User: An arginine on one of my target's helices offers a binder both a positive charge and a long stem to pack against. The target is a DUF4180 domain-containing protein from Alphaproteobacteria, and the binder is a nanobody, with both chains numbered sequentially.

Target: MSTYTLPAAGPPIATEDDARDVVGDALGQGAELVVIPVERLSPDFFRLGTGLAGAVLQKFTNYRLRVAIVGDISAYAAKSAPLRDFVRESNRRGEVRFLASEAEL

Starting nanobody: QVQLQESGGGLVQAGDSLRLSCTTSGSISSFGFVGWFRQAPGEEREFGASIKGDGRTYYADSVKGRFTISRDNAKNTVYLQMNSLKAEDTAVYYCAAFGLDPDDPLGEDLYWGQGTQVTVSS

How do they meet?

Model: The complexes are models, and every binding outcome is a prediction drawn from them rather than a measurement. That arginine is target Arg20, which touches the binder's CDR3 and, like target Lys59, forms a salt bridge with binder Asp109. Binder Phe33, Phe47 and Phe98 cover the target stretch from Arg20 to Gly30, and binder Ser50 hydrogen-bonds to the backbone of target Gly28. Each variant is compared with the parent, meaning the best design so far.

User: How does p.Gly99Leu, in CDR3, compare with the starting nanobody in affinity?

Model: It is predicted to outperform it, and becomes the parent. Position 99 keeps its backbone hydrogen bond to target Arg20. Binder Leu100 trades packing on that arginine for a backbone hydrogen bond, and Pro102 now rests against it. Binder Phe98 loses its contact with target Val23, and Leu110 its hydrogen bond to target Tyr63. The new side chain has no steady contact of its own, so the benefit may come from shaping the loop once the flexible glycine is gone.

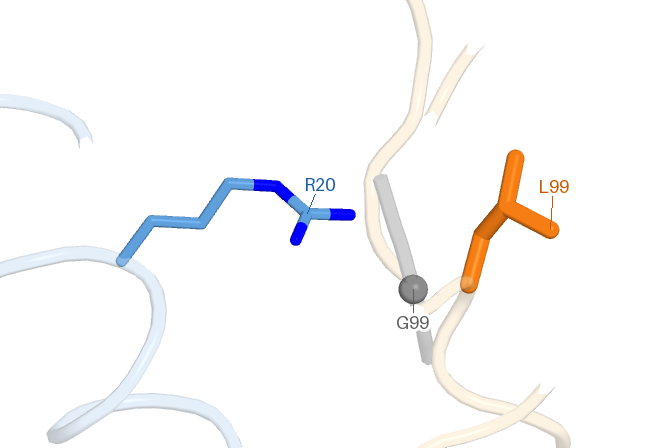
The mutation p.Gly99Leu near target Arg20, with the old side chain gray, the new one orange and target residues blue. These views use one predicted model apiece and draw its polar contacts as dashes; the text follows the consensus of the predictions, so the two can differ.

User: Tell me if p.Asp109Trp, also in CDR3, compromises binding.

Model: No, predicted binding is about the same, and the parent stays. The aspartate has salt bridges with target Arg20 and Lys59 and a hydrogen bond to Tyr63. Tryptophan gives up the bridges, but lies against all three residues and Val23, bonding to Tyr63 through its backbone. Binder Phe98 regains Val23, while Leu99 loses its bond to Arg20. Broad packing seems to make up for the lost charge pairing.

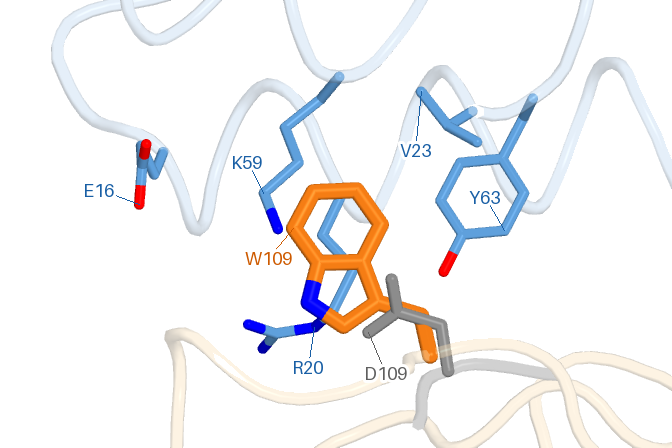
The mutation p.Asp109Trp among target Arg20, Val23, Lys59 and Tyr63.

User: State how p.Phe33Ala, in CDR1, alters the interaction.

Model: The predicted interaction is greatly diminished. The parent's ring lies on target Leu27 and Gly28, and with alanine the model finds no reliable way to seat the binder. Glycine leaves a helix surface open for a flat ring, and a methyl group probably cannot fill that space.

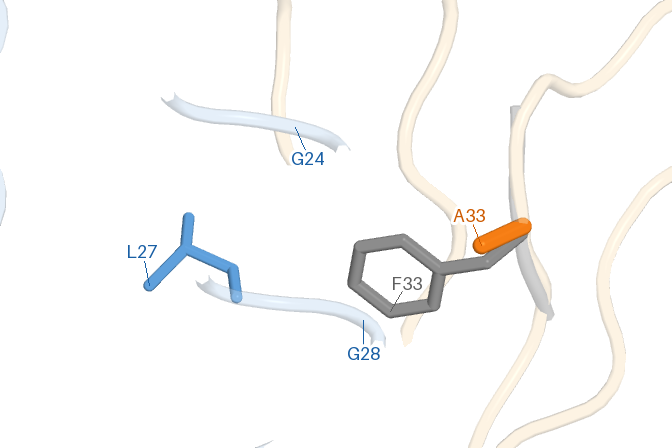
The mutation p.Phe33Ala, laid onto the parent's pose, with target Gly24, Leu27 and Gly28.

User: How does p.Phe33Thr measure up to the parent?

Model: It falls far short in the prediction, again without a dependable binding arrangement. Threonine is larger than alanine, but short and partly polar, so it is likely a poor substitute for the ring over target Leu27 and Gly28.

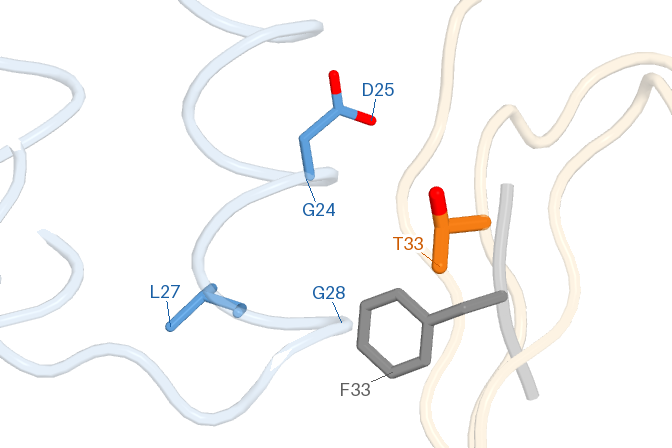
The mutation p.Phe33Thr near target Gly24, Asp25, Leu27 and Gly28.

User: Does p.Phe98Gly, in CDR3, compromise binding?

Model: Yes, predicted binding is severely compromised. Binder Phe98 spans target Arg20, Gly24 and Leu27 in the parent, whereas the variant's placement is uncertain. Removing the side chain presumably leaves a gap in the middle of the interface, and may loosen the loop too.

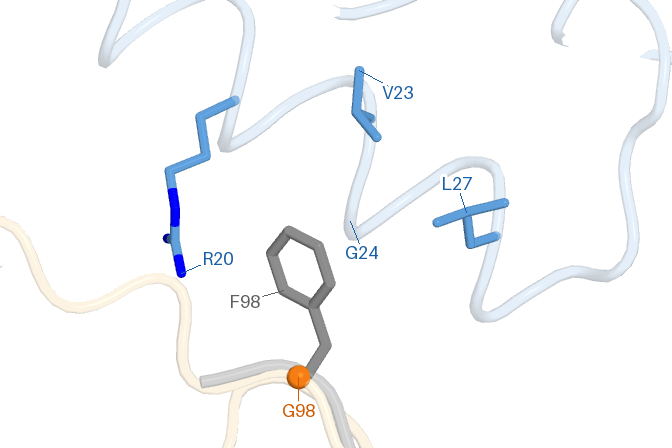
The mutation p.Phe98Gly, laid onto the parent's pose, with target Arg20, Val23, Gly24 and Leu27.

User: What does p.Tyr58Arg, in CDR2, do to the interaction?

Model: It is expected to weaken it. Binder Tyr58 rests against target Gln29, while arginine only grazes Gly28 and Gln29. Binder Phe98 picks up target Val23, but that does not compensate. A flexible, charged chain probably gives the glutamine a poorer surface than a ring does.

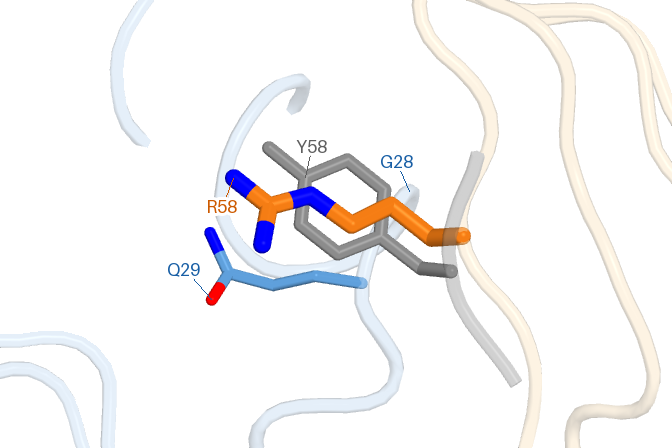
The mutation p.Tyr58Arg beside target Gly28 and Gln29.

User: And how does p.Tyr58Phe compare with the parent?

Model: It matches the parent closely in predicted affinity and is not carried forward. Phenylalanine meets target Gln29 just as tyrosine does, which suggests that the hydroxyl contributes little.

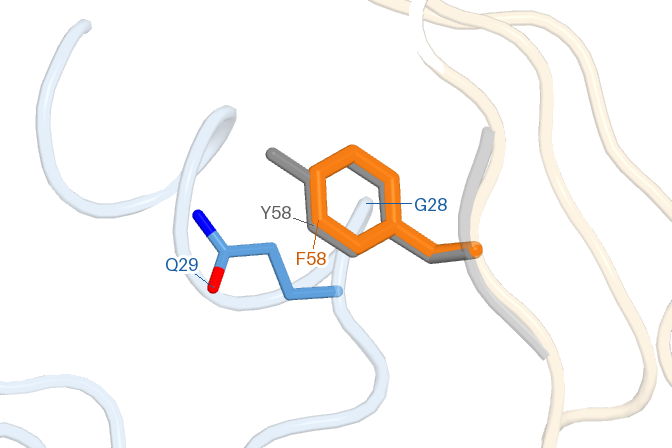
The mutation p.Tyr58Phe beside target Gly28 and Gln29.

User: Tell me whether p.Leu110Glu, in CDR3, harms binding.

Model: Yes, computed binding is far weaker. Binder Leu110 sits against target Tyr63, and with glutamate no convincing complex emerges. A carboxylate is costly to shield from water, so it probably suits that aromatic surface much less than a hydrophobic side chain does.

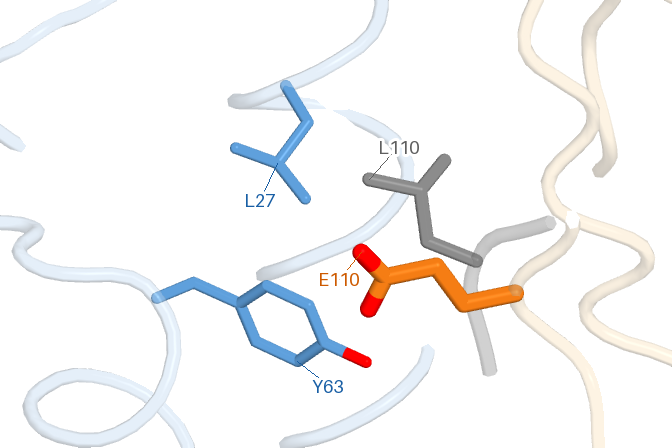
The mutation p.Leu110Glu, laid onto the parent's pose, with target Leu27 and Tyr63.

User: State the effect of p.Tyr58Leu on the interaction.

Model: The modelled interaction is diminished. Leucine still touches target Gln29, and binder Phe98 gains Val23, so the contacts alone do not explain the drop. Taken with the arginine and phenylalanine variants, it suggests that a flat aromatic face matters here more than hydrophobicity alone.

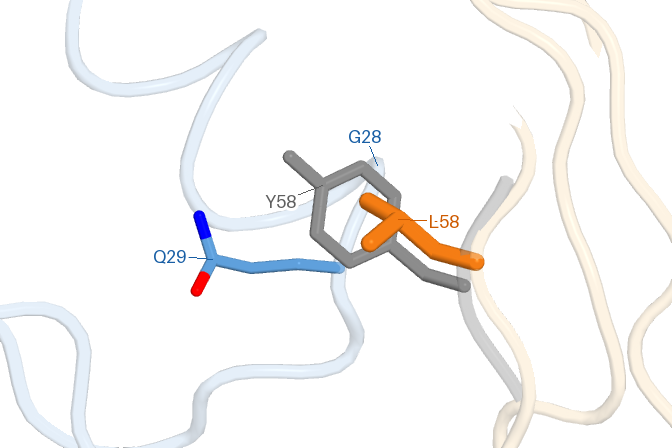
The mutation p.Tyr58Leu beside target Gly28 and Gln29.

User: How does p.Phe98Thr compare in affinity?

Model: It is predicted to fall well below the parent. As with glycine, the binder has no trustworthy position on the target. Threonine's small, branched side chain is probably unable to reach across target Arg20, Gly24 and Leu27 as the ring does.

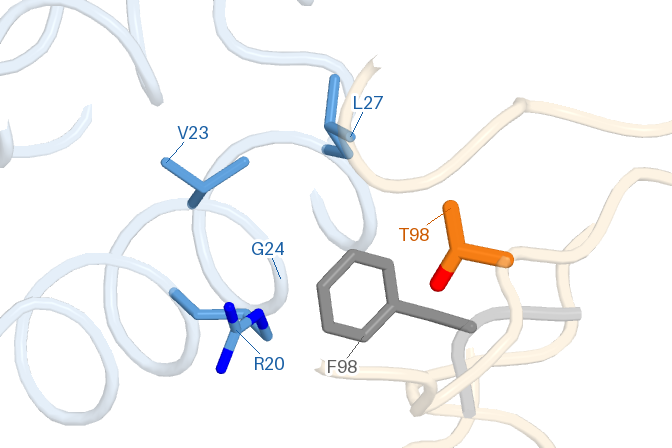
The mutation p.Phe98Thr near target Arg20, Val23, Gly24 and Leu27.

User: Is binding compromised by p.Phe98Leu?

Model: Yes, heavily, according to the prediction. Leucine keeps the contact with target Gly24 but loses Arg20 and Leu27. Binder Leu99 and Leu100 also lose their backbone hydrogen bonds to Arg20, and Pro102 its packing, though Leu100 now leans on the arginine. The phenylalanine thus appears both to cover the helix and to hold the neighbouring loop in place.

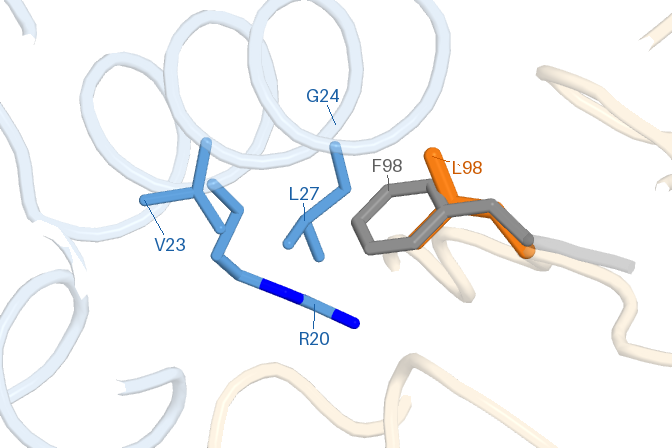
The mutation p.Phe98Leu near target Arg20, Val23, Gly24 and Leu27.

User: How does p.Phe33Tyr alter the interaction?

Model: It sharply reduces the predicted interaction. The only addition to the ring that covers target Leu27 and Gly28 is a hydroxyl, yet the model cannot settle on a complex. That group may be crowded, or buried without a partner. With the alanine and threonine results, this points to a snug, nonpolar fit.

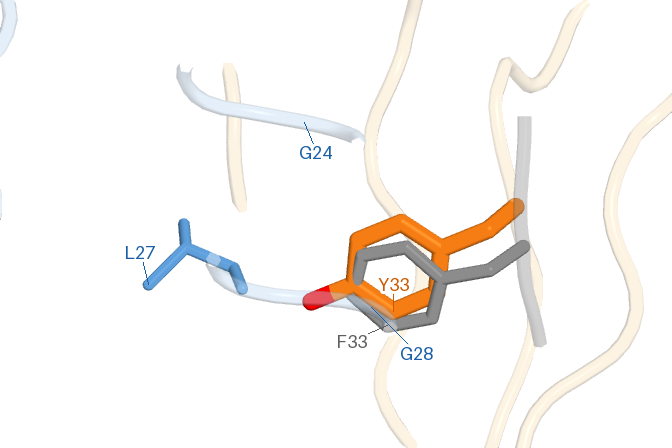
The mutation p.Phe33Tyr near target Gly24, Leu27 and Gly28.

User: Where does p.Asp109Ile stand against the parent?

Model: It falls short in predicted affinity. Isoleucine contacts target Arg20, Val23 and Tyr63, with a backbone hydrogen bond to Tyr63, but both salt bridges go and binder Phe98 slips off target Leu27. Unlike tryptophan, it does not reach target Lys59, and its smaller surface may be too little to repay the lost charge pairing.

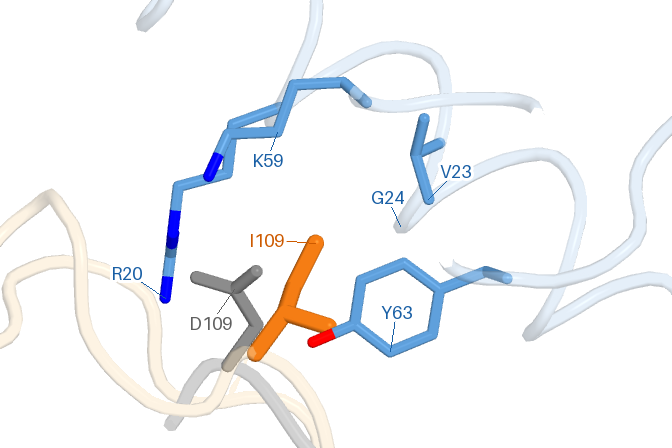
The mutation p.Asp109Ile among target Arg20, Val23, Lys59 and Tyr63.

User: Tell me if p.Lys52Phe, in CDR2, compromises binding.

Model: It doesn't; it strengthens predicted binding, and this variant becomes the parent. Lysine forms a salt bridge with target Asp25, whereas phenylalanine lies across Asp25, Gly28 and Gln29. An exposed salt bridge often yields little because water competes for both charges, so covering more of the helix is plausibly the better trade.

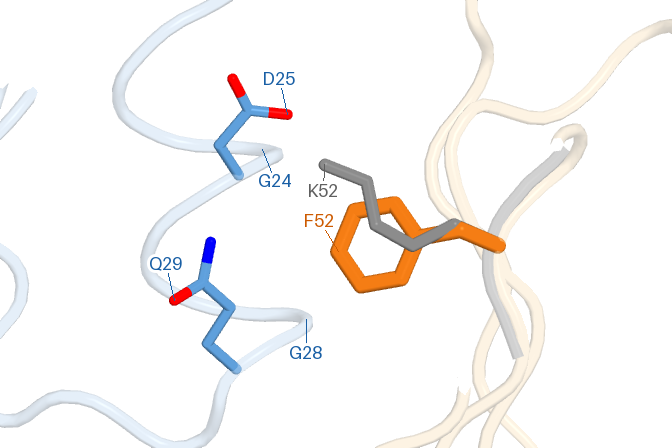
The mutation p.Lys52Phe beside target Gly24, Asp25, Gly28 and Gln29.

User: State how p.Arg56Tyr, in the same loop, changes the interaction.

Model: The computed interaction is much weaker. Binder Arg56 only brushes target Gln29 in the parent, but the variant docks differently, with the tyrosine against target Gly54 and Gln58. So light an original contact does not explain so large a change, and the new contacts belong to a less favorable arrangement.

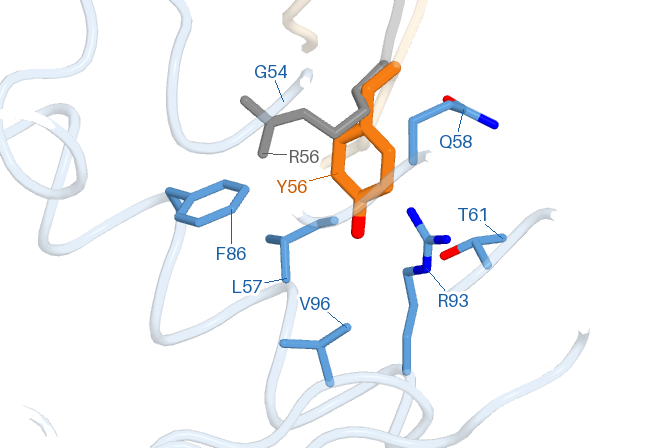
The mutation p.Arg56Tyr, with the parent laid onto the new pose, near target Gly54, Leu57, Gln58 and Thr61.

User: How does p.Gly32Arg, in CDR1, compare with the parent?

Model: It is predicted to bind better and is carried forward. Glycine has no steady target contact. Arginine forms salt bridges with target Asp21 and Asp25, and also lies against Asp21 and hydrogen-bonds to its backbone. These acids sit a helical turn apart, within reach of one long, positive side chain, and Asp25 no longer has binder Lys52 as a partner.

Elsewhere, binder Glu44 gains a salt bridge with target Arg64, while binder Asp101 and Pro105 gain backbone hydrogen bonds to target Arg20 and Lys59, respectively. Binder Asp109 loses its bridge to Lys59. These shifts may contribute to the result.

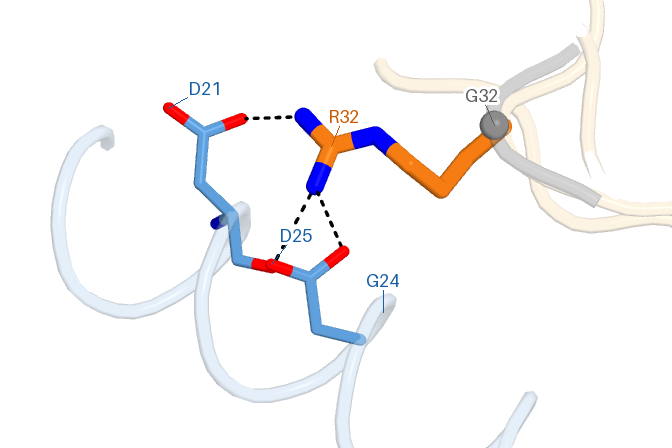
The mutation p.Gly32Arg beside target Asp21, Gly24 and Asp25.

User: Which design is best overall?

Model: It is p.Gly32Arg/p.Lys52Phe/p.Gly99Leu, predicted to bind far better than the starting nanobody, with a confidently modelled interface.

Final nanobody: QVQLQESGGGLVQAGDSLRLSCTTSGSISSFRFVGWFRQAPGEEREFGASIFGDGRTYYADSVKGRFTISRDNAKNTVYLQMNSLKAEDTAVYYCAAFLLDPDDPLGEDLYWGQGTQVTVSS

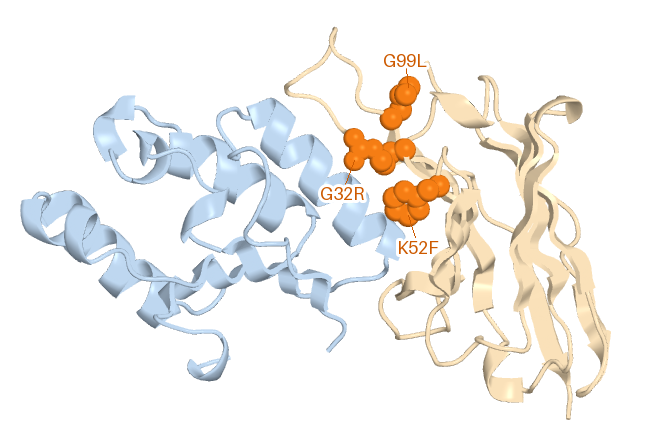
The whole final complex, with the target pale blue, the binder pale orange and the side chains that differ from the start as orange spheres.

User: What does this target want from a binder?

Model: The predictions favor aromatic rings over the helix face formed by target Gly24, Leu27 and Gly28. Binder Phe33 and Phe98 appear to carry that contact, with Phe52 extending it and tyrosine or phenylalanine at 58 meeting target Gln29. Binder Phe47 and Ser50 also touch this region, but no variant tests them.

Around that core, they favor arginine at binder position 32 for target Asp21 and Asp25, leucine over glycine at 99 where the loop meets target Arg20, and leucine at 110 against target Tyr63. Position 109 accepts either aspartate's charge or tryptophan's breadth.

They argue against smaller side chains at 33 or 98, an added hydroxyl at 33, arginine or leucine at 58, isoleucine at 109, glutamate at 110 and tyrosine in place of Arg56.